Tuning a minibinder against an archaeal CYTH domain

A tryptophan on a beta strand is the landmark of this binding site, which spreads across a sheet and onto the neighbouring helices. The target is a CYTH domain-containing protein from unclassified Candidatus Altiarchaeales, possibly just one domain of it, and the binder is a 76-residue miniprotein. All structures and binding effects here are predicted by computation; none is measured at the bench.

Target sequence: MIEIEVKARIDDFDDMGGRLDELGAEFQGMESHVDIYFNHPRKDFRRTDEALRVRKTDGRCFLVYKGPKIGDANTKTREEIEIGIDGDLCKDLVEILDRLDFRRAAVVRKDRWVYKTRNLEICLDDVEGLGKFIEVETLKEMSMNAEEIFDFMEKLGVSRDEFITESYLELLMHGV

Starting binder: LSEEEKARLRAEARREALEAFRSLRNSFRAQARAAAAGEDDPFGLPDEDFLNDPDYLRQLRAINQQYISTDRALRQ

In silico complex, binder last:
């Protein structure tokens, strides 16, 4: 599946939450995420522009593969493959990866507020060690172009100059 | 209620929900950290096992549901 998203820094969740309310975005819930990113000694995912992640959240566990960035430099567009399992099984999943010589490269911890419109998912993230961000993406079942995301961001007062194409993992690694 | 009053009430509900969420998470994380004292875990997984705790999940759902209900009521 192809995922299109845009990211930008924000200063204040309450101000941005108010702007989202004015645009009719509907709050869906708050989540806590622990994202464990893996690398492999025989395949450096930074060089191949891939990502392998285990996410722990709200009694669930997700294994996610993200392929290399596709197409335009203005958005984060990647193939994504995701499997969800019961949170009680997350430790076993990580153990399997460890047995197969995958190495834990980073952990990203964040709190996330989730909003939705008809066509978009909007996340306000408070990321440990990085600060606060907004991410806007197309809903996975919708066929749409990046222009709808750009238009929505402009209405929130976020210009294209503020867009960040790096993942949280990349931002943490660059700060090293 | 005026649109201005609705916006103010939604902002207050949002702030209250945020504070409740942070308090809940911090409390359970502290309990998990205390329970894991003396264990070496390079991933910090014991510190984050609270994400599967039924009591944590129940309370998180209650906070989310209360705010979602308030937000929907104020949009009408």

The binder's first helix runs past that tryptophan, target W113, and the acidic target residues D14, D21 and D111. A loop and the second helix meet target V34, K56, R104 and R109, while the third helix lies along target F27 to M30. Each candidate carries one or more swaps in the binder and is compared with the parent sequence, meaning the best design up to that point.

Candidate 1. R14Y+I68L on the target: a probable impairment of binding. In the parent sequence, R14 on the first helix forms salt bridges with target D14 and D21, hydrogen-bonds to the D14 backbone and rests against target G17. Tyrosine gives all that up and only grazes target F13, W113 and Y115. On the third helix, leucine keeps the contact I68 has with target F27. Farther away, binder R29 loses its salt bridge to target E128. Removing a positive charge from an acidic patch is the likelier cost, but the two swaps cannot be separated here, and neither is kept.

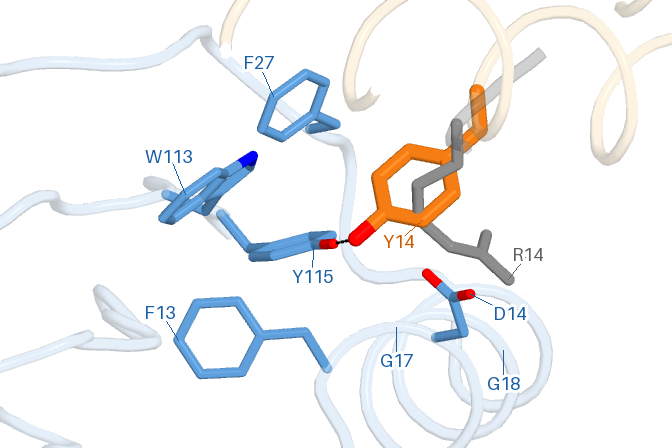
R14Y near target D14, G17, W113 and Y115, with the old side chain in gray, the new one in orange and the target's residues in blue. Here and below, any dashes link polar atoms that lie close in one sampled model; the description keeps to bonds found in a majority of the models.

Candidate 2. Binding-wise, the A11M variant is predicted to be essentially unchanged. A11, on the first helix, only brushes target D14, and the longer methionine finds no lasting contact at all. A hydrophobic side chain presumably has little to gain beside a carboxylate at the edge of the interface. The parent sequence stands.

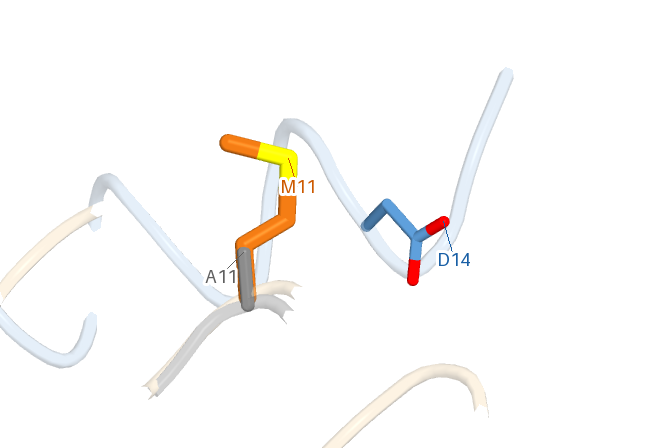
A11M beside target D14.

Candidate 3. The R14K+R29Y change is predicted to hurt binding badly. Lysine at 14 keeps the salt bridge to target D21 and the contact with G17, and adds hydrogen bonds to the G17 backbone and target Y115, but it lets go of target D14. Its single amino group probably cannot span two carboxylates as arginine's broad guanidinium does. Later in the same helix, tyrosine at 29 trades the salt bridge with target E128 for a contact with target R109. Either loss, or both, could account for the drop, and the pair is discarded.

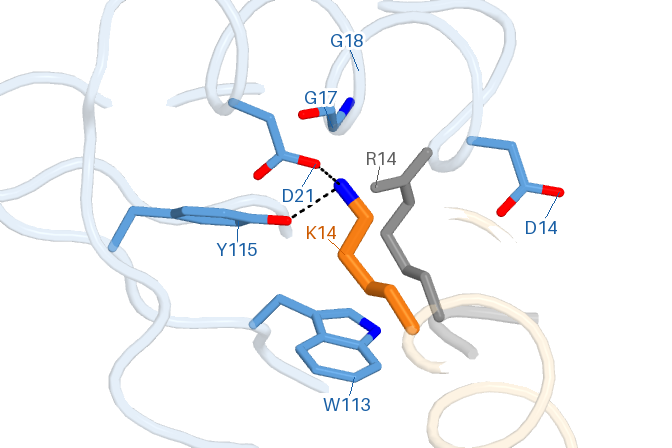
R14K among target D14, G17, D21, W113 and Y115.

Candidate 4. Predicted binding by the R25K variant resembles that of the parent sequence. R25, on the first helix, pairs with target D111. Lysine preserves that salt bridge, lies against D111 and target S32, and hydrogen-bonds to S32. With just one carboxylate to satisfy, either basic side chain seems to serve. The extra contacts bring no evident advantage, so arginine stays.

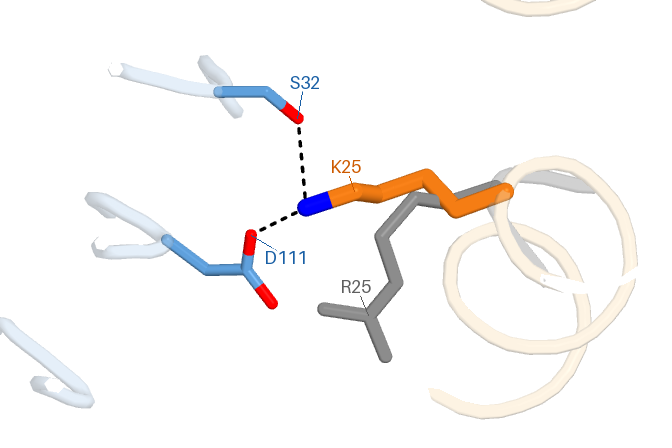
R25K with target S32 and D111.

Candidate 5. With R14T in place, binding to the target is expected to be weaker than for the parent sequence. Threonine is short and uncharged: it touches target W113 but loses the arginine's interactions with target D14, D21 and G17. A new salt bridge between binder D47 and target R109 does not make up the difference. This swap isolates position 14, so we can say that the arginine matters in the model. Tyrosine, lysine and threonine all lose target D14, which suggests that holding both aspartates is the point. R14 is retained.

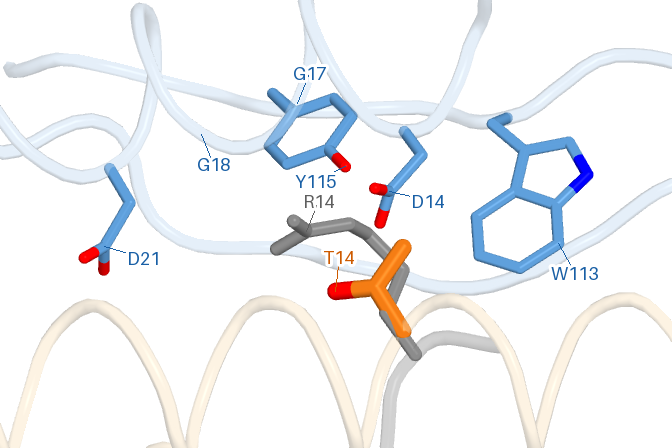
R14T near target D14, G17, D21 and W113.

Candidate 6. F43E+E48D on the target: probably a wash for binding. F43, in the loop before the second helix, lies against target R104, whereas glutamate makes no stable contact there, despite its complementary charge. On the second helix, the shorter aspartate at 48 still touches target V34 and pairs with target R109, though it no longer lies along that arginine. Binder D47 also picks up a salt bridge to R109, while binder R29 moves close to the same positive charge. Gains and losses may cancel, and neither swap is adopted.

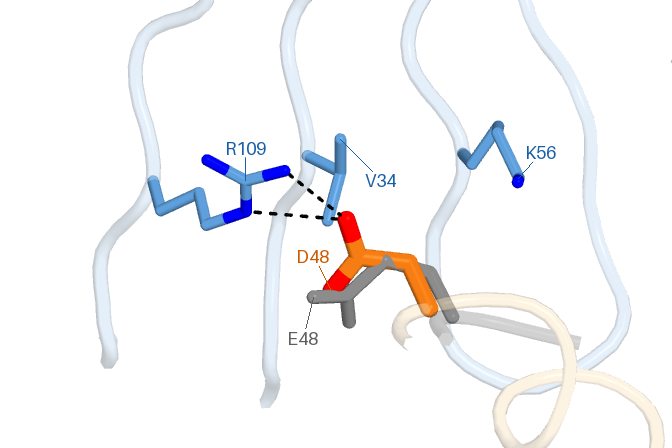
E48D with target V34, K56 and R109.

Candidate 7. Binding-wise, the Y67M variant is predicted to be improved. Position 67 is on the third helix, and both tyrosine and methionine sit against target F27. The only new contact is a distant one, between binder L51 and target T57. A flexible, nonpolar methionine may settle against the phenyl ring more comfortably than a rigid tyrosine, but the contacts themselves do not explain the gain. Y67M becomes part of the parent sequence.

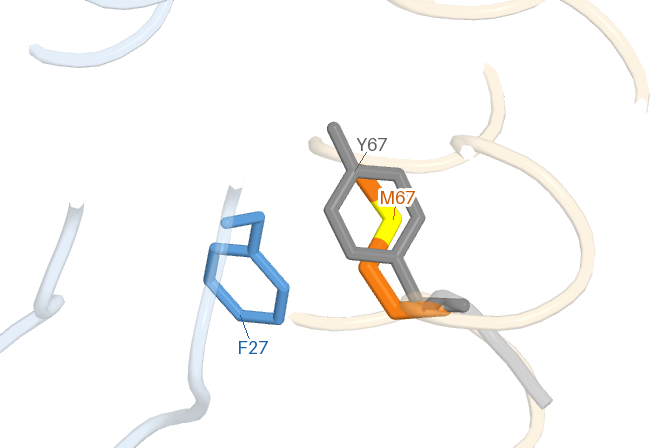
Y67M against target F27.

Candidate 8. The L45D change is predicted to be neutral for binding. L45, on the second helix, nestles against target R104 and V107; aspartate leaves them and forms a salt bridge with target R109. The adjoining loop also finds new partners, with binder D41 pairing with target K91 and binder F43 touching K91 and target E95. On this basic part of the surface, charge pairing appears to be a fair exchange for nonpolar contact. Leucine stays.

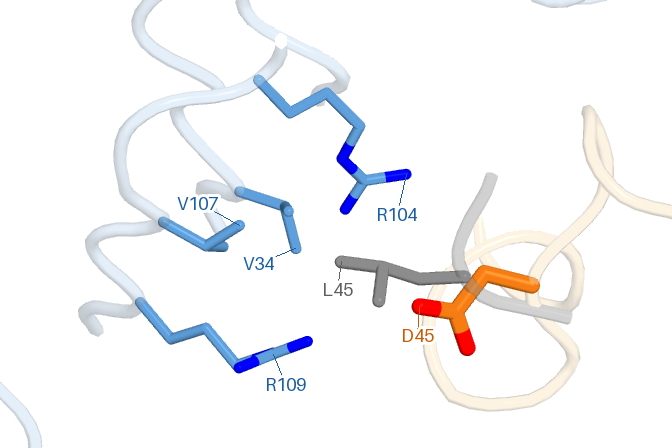
L45D among target V34, R104, V107 and R109.

Candidate 9. Modelled binding by the L18A variant is on a par with that of the parent sequence. L18, on the first helix, rests on target W113, and alanine still reaches the ring, although nearby binder F21 loses touch with target S32. The tryptophan is apparently close enough to the helix for a methyl group to do the job. The swap is not taken up at this point.

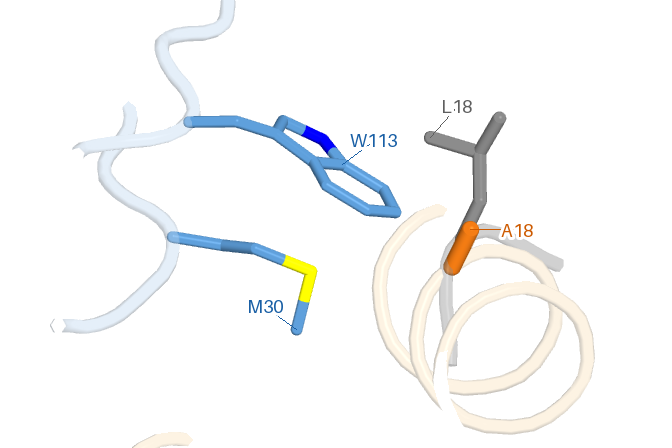
L18A near target M30 and W113.

Candidate 10. With I68H in place, predicted binding to the target is weaker than for the parent sequence. I68 on the third helix covers target F27 and Q28, while histidine merely skims F27. Binder I63 gains a contact with target M30, and binder F21 loses the one with target S32. A flat, polar imidazole is probably a poor substitute for an aliphatic side chain on this patch, in keeping with leucine holding on to F27 in candidate 1. Isoleucine is retained.

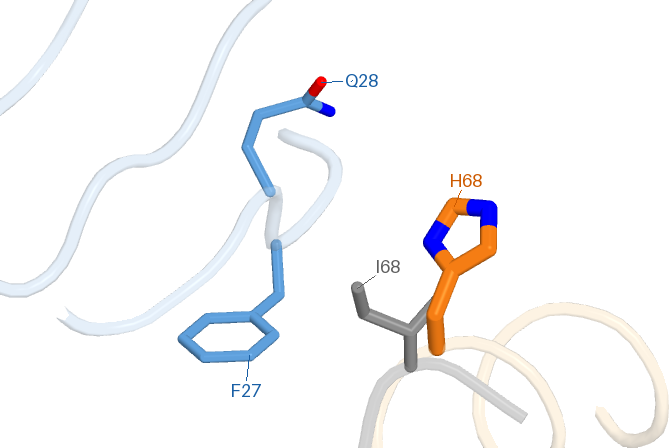
I68H beside target F27 and Q28.

Candidate 11. E16Y on the target: probably no real difference in binding. Neither glutamate nor tyrosine at this position on the first helix makes a persistent contact with the target. That is presumably why so large a change in chemistry passes unnoticed, and the parent sequence stays as it is.

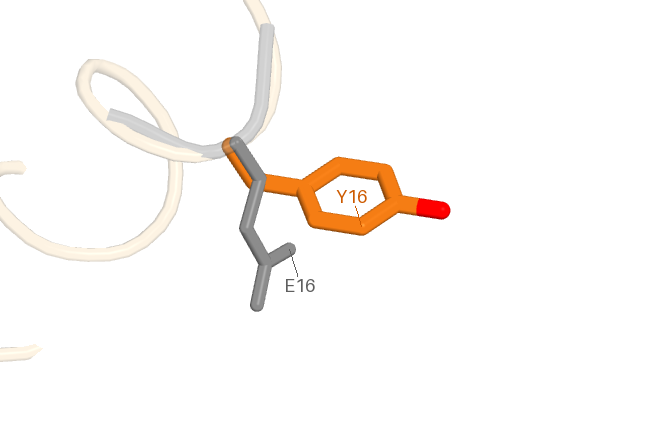
E16Y, with no target residue near enough to be drawn.

Candidate 12. Binding-wise, the E48K+Y56T variant is predicted to be severely impaired. E48 touches target V34 and pairs with target R109; lysine reverses the charge and loses both. Y56, on the third helix, lies against target D58 and hydrogen-bonds to it, while the shorter threonine makes no lasting contact. The backbone hydrogen bond between binder L51 and target G59 goes too, and contacts along the first helix shift. Repulsion from R109 and loss of the hold on D58 are both plausible causes, and this candidate cannot apportion the blame. Both swaps are dropped.

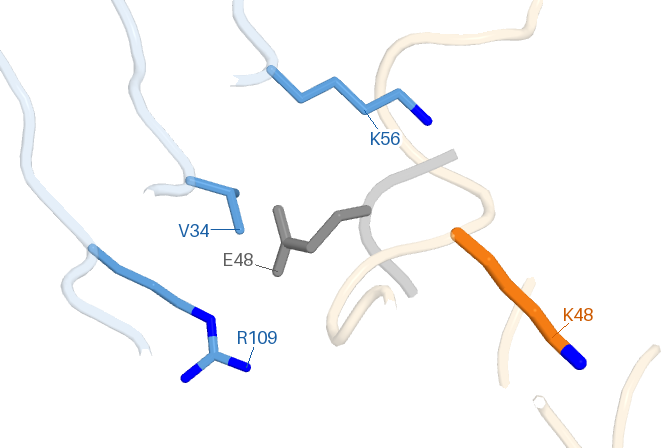
E48K with target V34, K56 and R109.

Candidate 13. The D71M change is predicted to help binding. D71, on the third helix, puts a negative charge close to target D21. Methionine has only glancing contact with D21, so the benefit probably comes from removing repulsion rather than from new packing. Elsewhere, binder R14 gains a salt bridge to target D14 that this parent sequence lacks in its model, binder D41 pairs with target K91, and binder P42 makes a backbone hydrogen bond to target R104. D71M joins Y67M in the parent sequence.

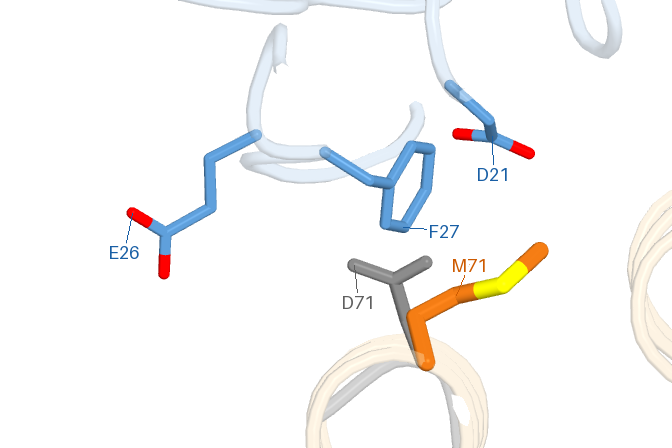
D71M near target D21, E26 and F27.

Candidate 14. Predicted binding by the L45D variant, now on the updated background, resembles that of the parent sequence. Here L45 rests on target I36, and aspartate only grazes target R104 and R109, without the salt bridge of candidate 8. Binder P42 and F43 lose their backbone hydrogen bonds to R104, while F43 meets target K91 and E95 and binder E48 pairs with target K56. Two neutral results with different contacts suggest an adaptable stretch of the interface. Leucine stays again.

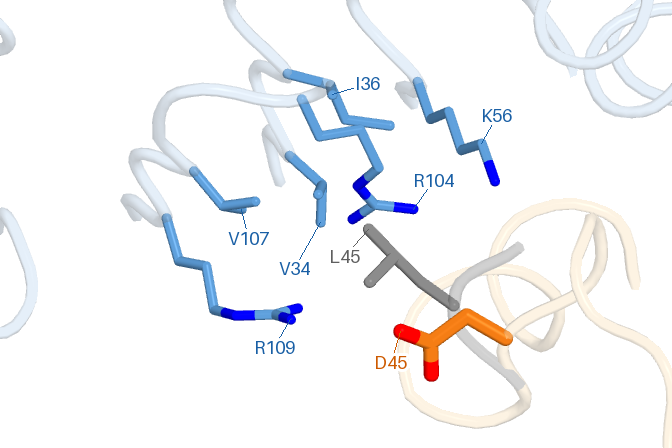
L45D among target V34, I36, R104, V107 and R109.

Candidate 15. With L18A+E48D in place, binding to the target is expected to be stronger than for the parent sequence. In this parent, L18 has just a fleeting contact with target M30; alanine sits on target W113, and its neighbour A17 gains a contact with M30. Aspartate at 48 keeps the glutamate's contact with target V34 and salt bridge to R109. In the loop, binder D41 switches from target K91 to R104, and binder F43 settles on R104 too. Shorter side chains may let the binder seat more closely. However, L18A alone is neutral on an earlier background and E48D is never tried alone, so the credit belongs to the pair. Both are kept.

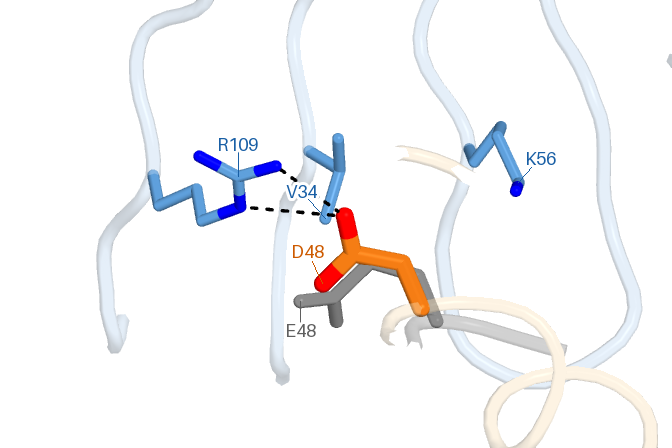
E48D alongside target V34, K56 and R109.

Candidate 15 is the best design of the run, differing from the start by L18A+E48D+Y67M+D71M. It is predicted to bind far better than the starting binder, and its interface is modelled with confidence.

Final binder: LSEEEKARLRAEARREAAEAFRSLRNSFRAQARAAAAGEDDPFGLPDDDFLNDPDYLRQLRAINQQMISTMRALRQ

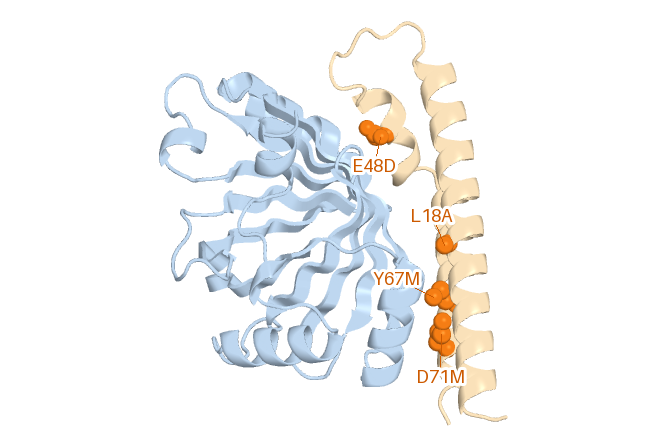
The final complex, with the target in pale blue, the binder in pale orange and the side chains that differ from the start as orange spheres.

What the predictions favor on this target is, above all, matched charge. Target D14 and D21 call for arginine at binder position 14 and, nearby at 71, an uncharged residue such as methionine in place of aspartate. Target D111 accepts arginine or lysine at 25. Opposite target R109, an acidic residue at 48 is favored, with aspartate in the best design. R29 and Y56 are worth keeping for target E128 and D58, though each is only replaced alongside another swap.

At target F27, the predictions favor nonpolar side chains, methionine at binder position 67 and isoleucine at 68, while alanine at 18 is enough for target W113. Binder F21 on target M30, and L51 and N64 with their hydrogen bonds to the target backbone, also carry the modelled interface but are untested. Positions 11, 16 and 45 tolerate the swaps tried, to no advantage. The things to avoid are giving up the arginine at 14, placing an acid beside target D21, putting histidine at 68 and, probably, turning a positive charge toward target R109.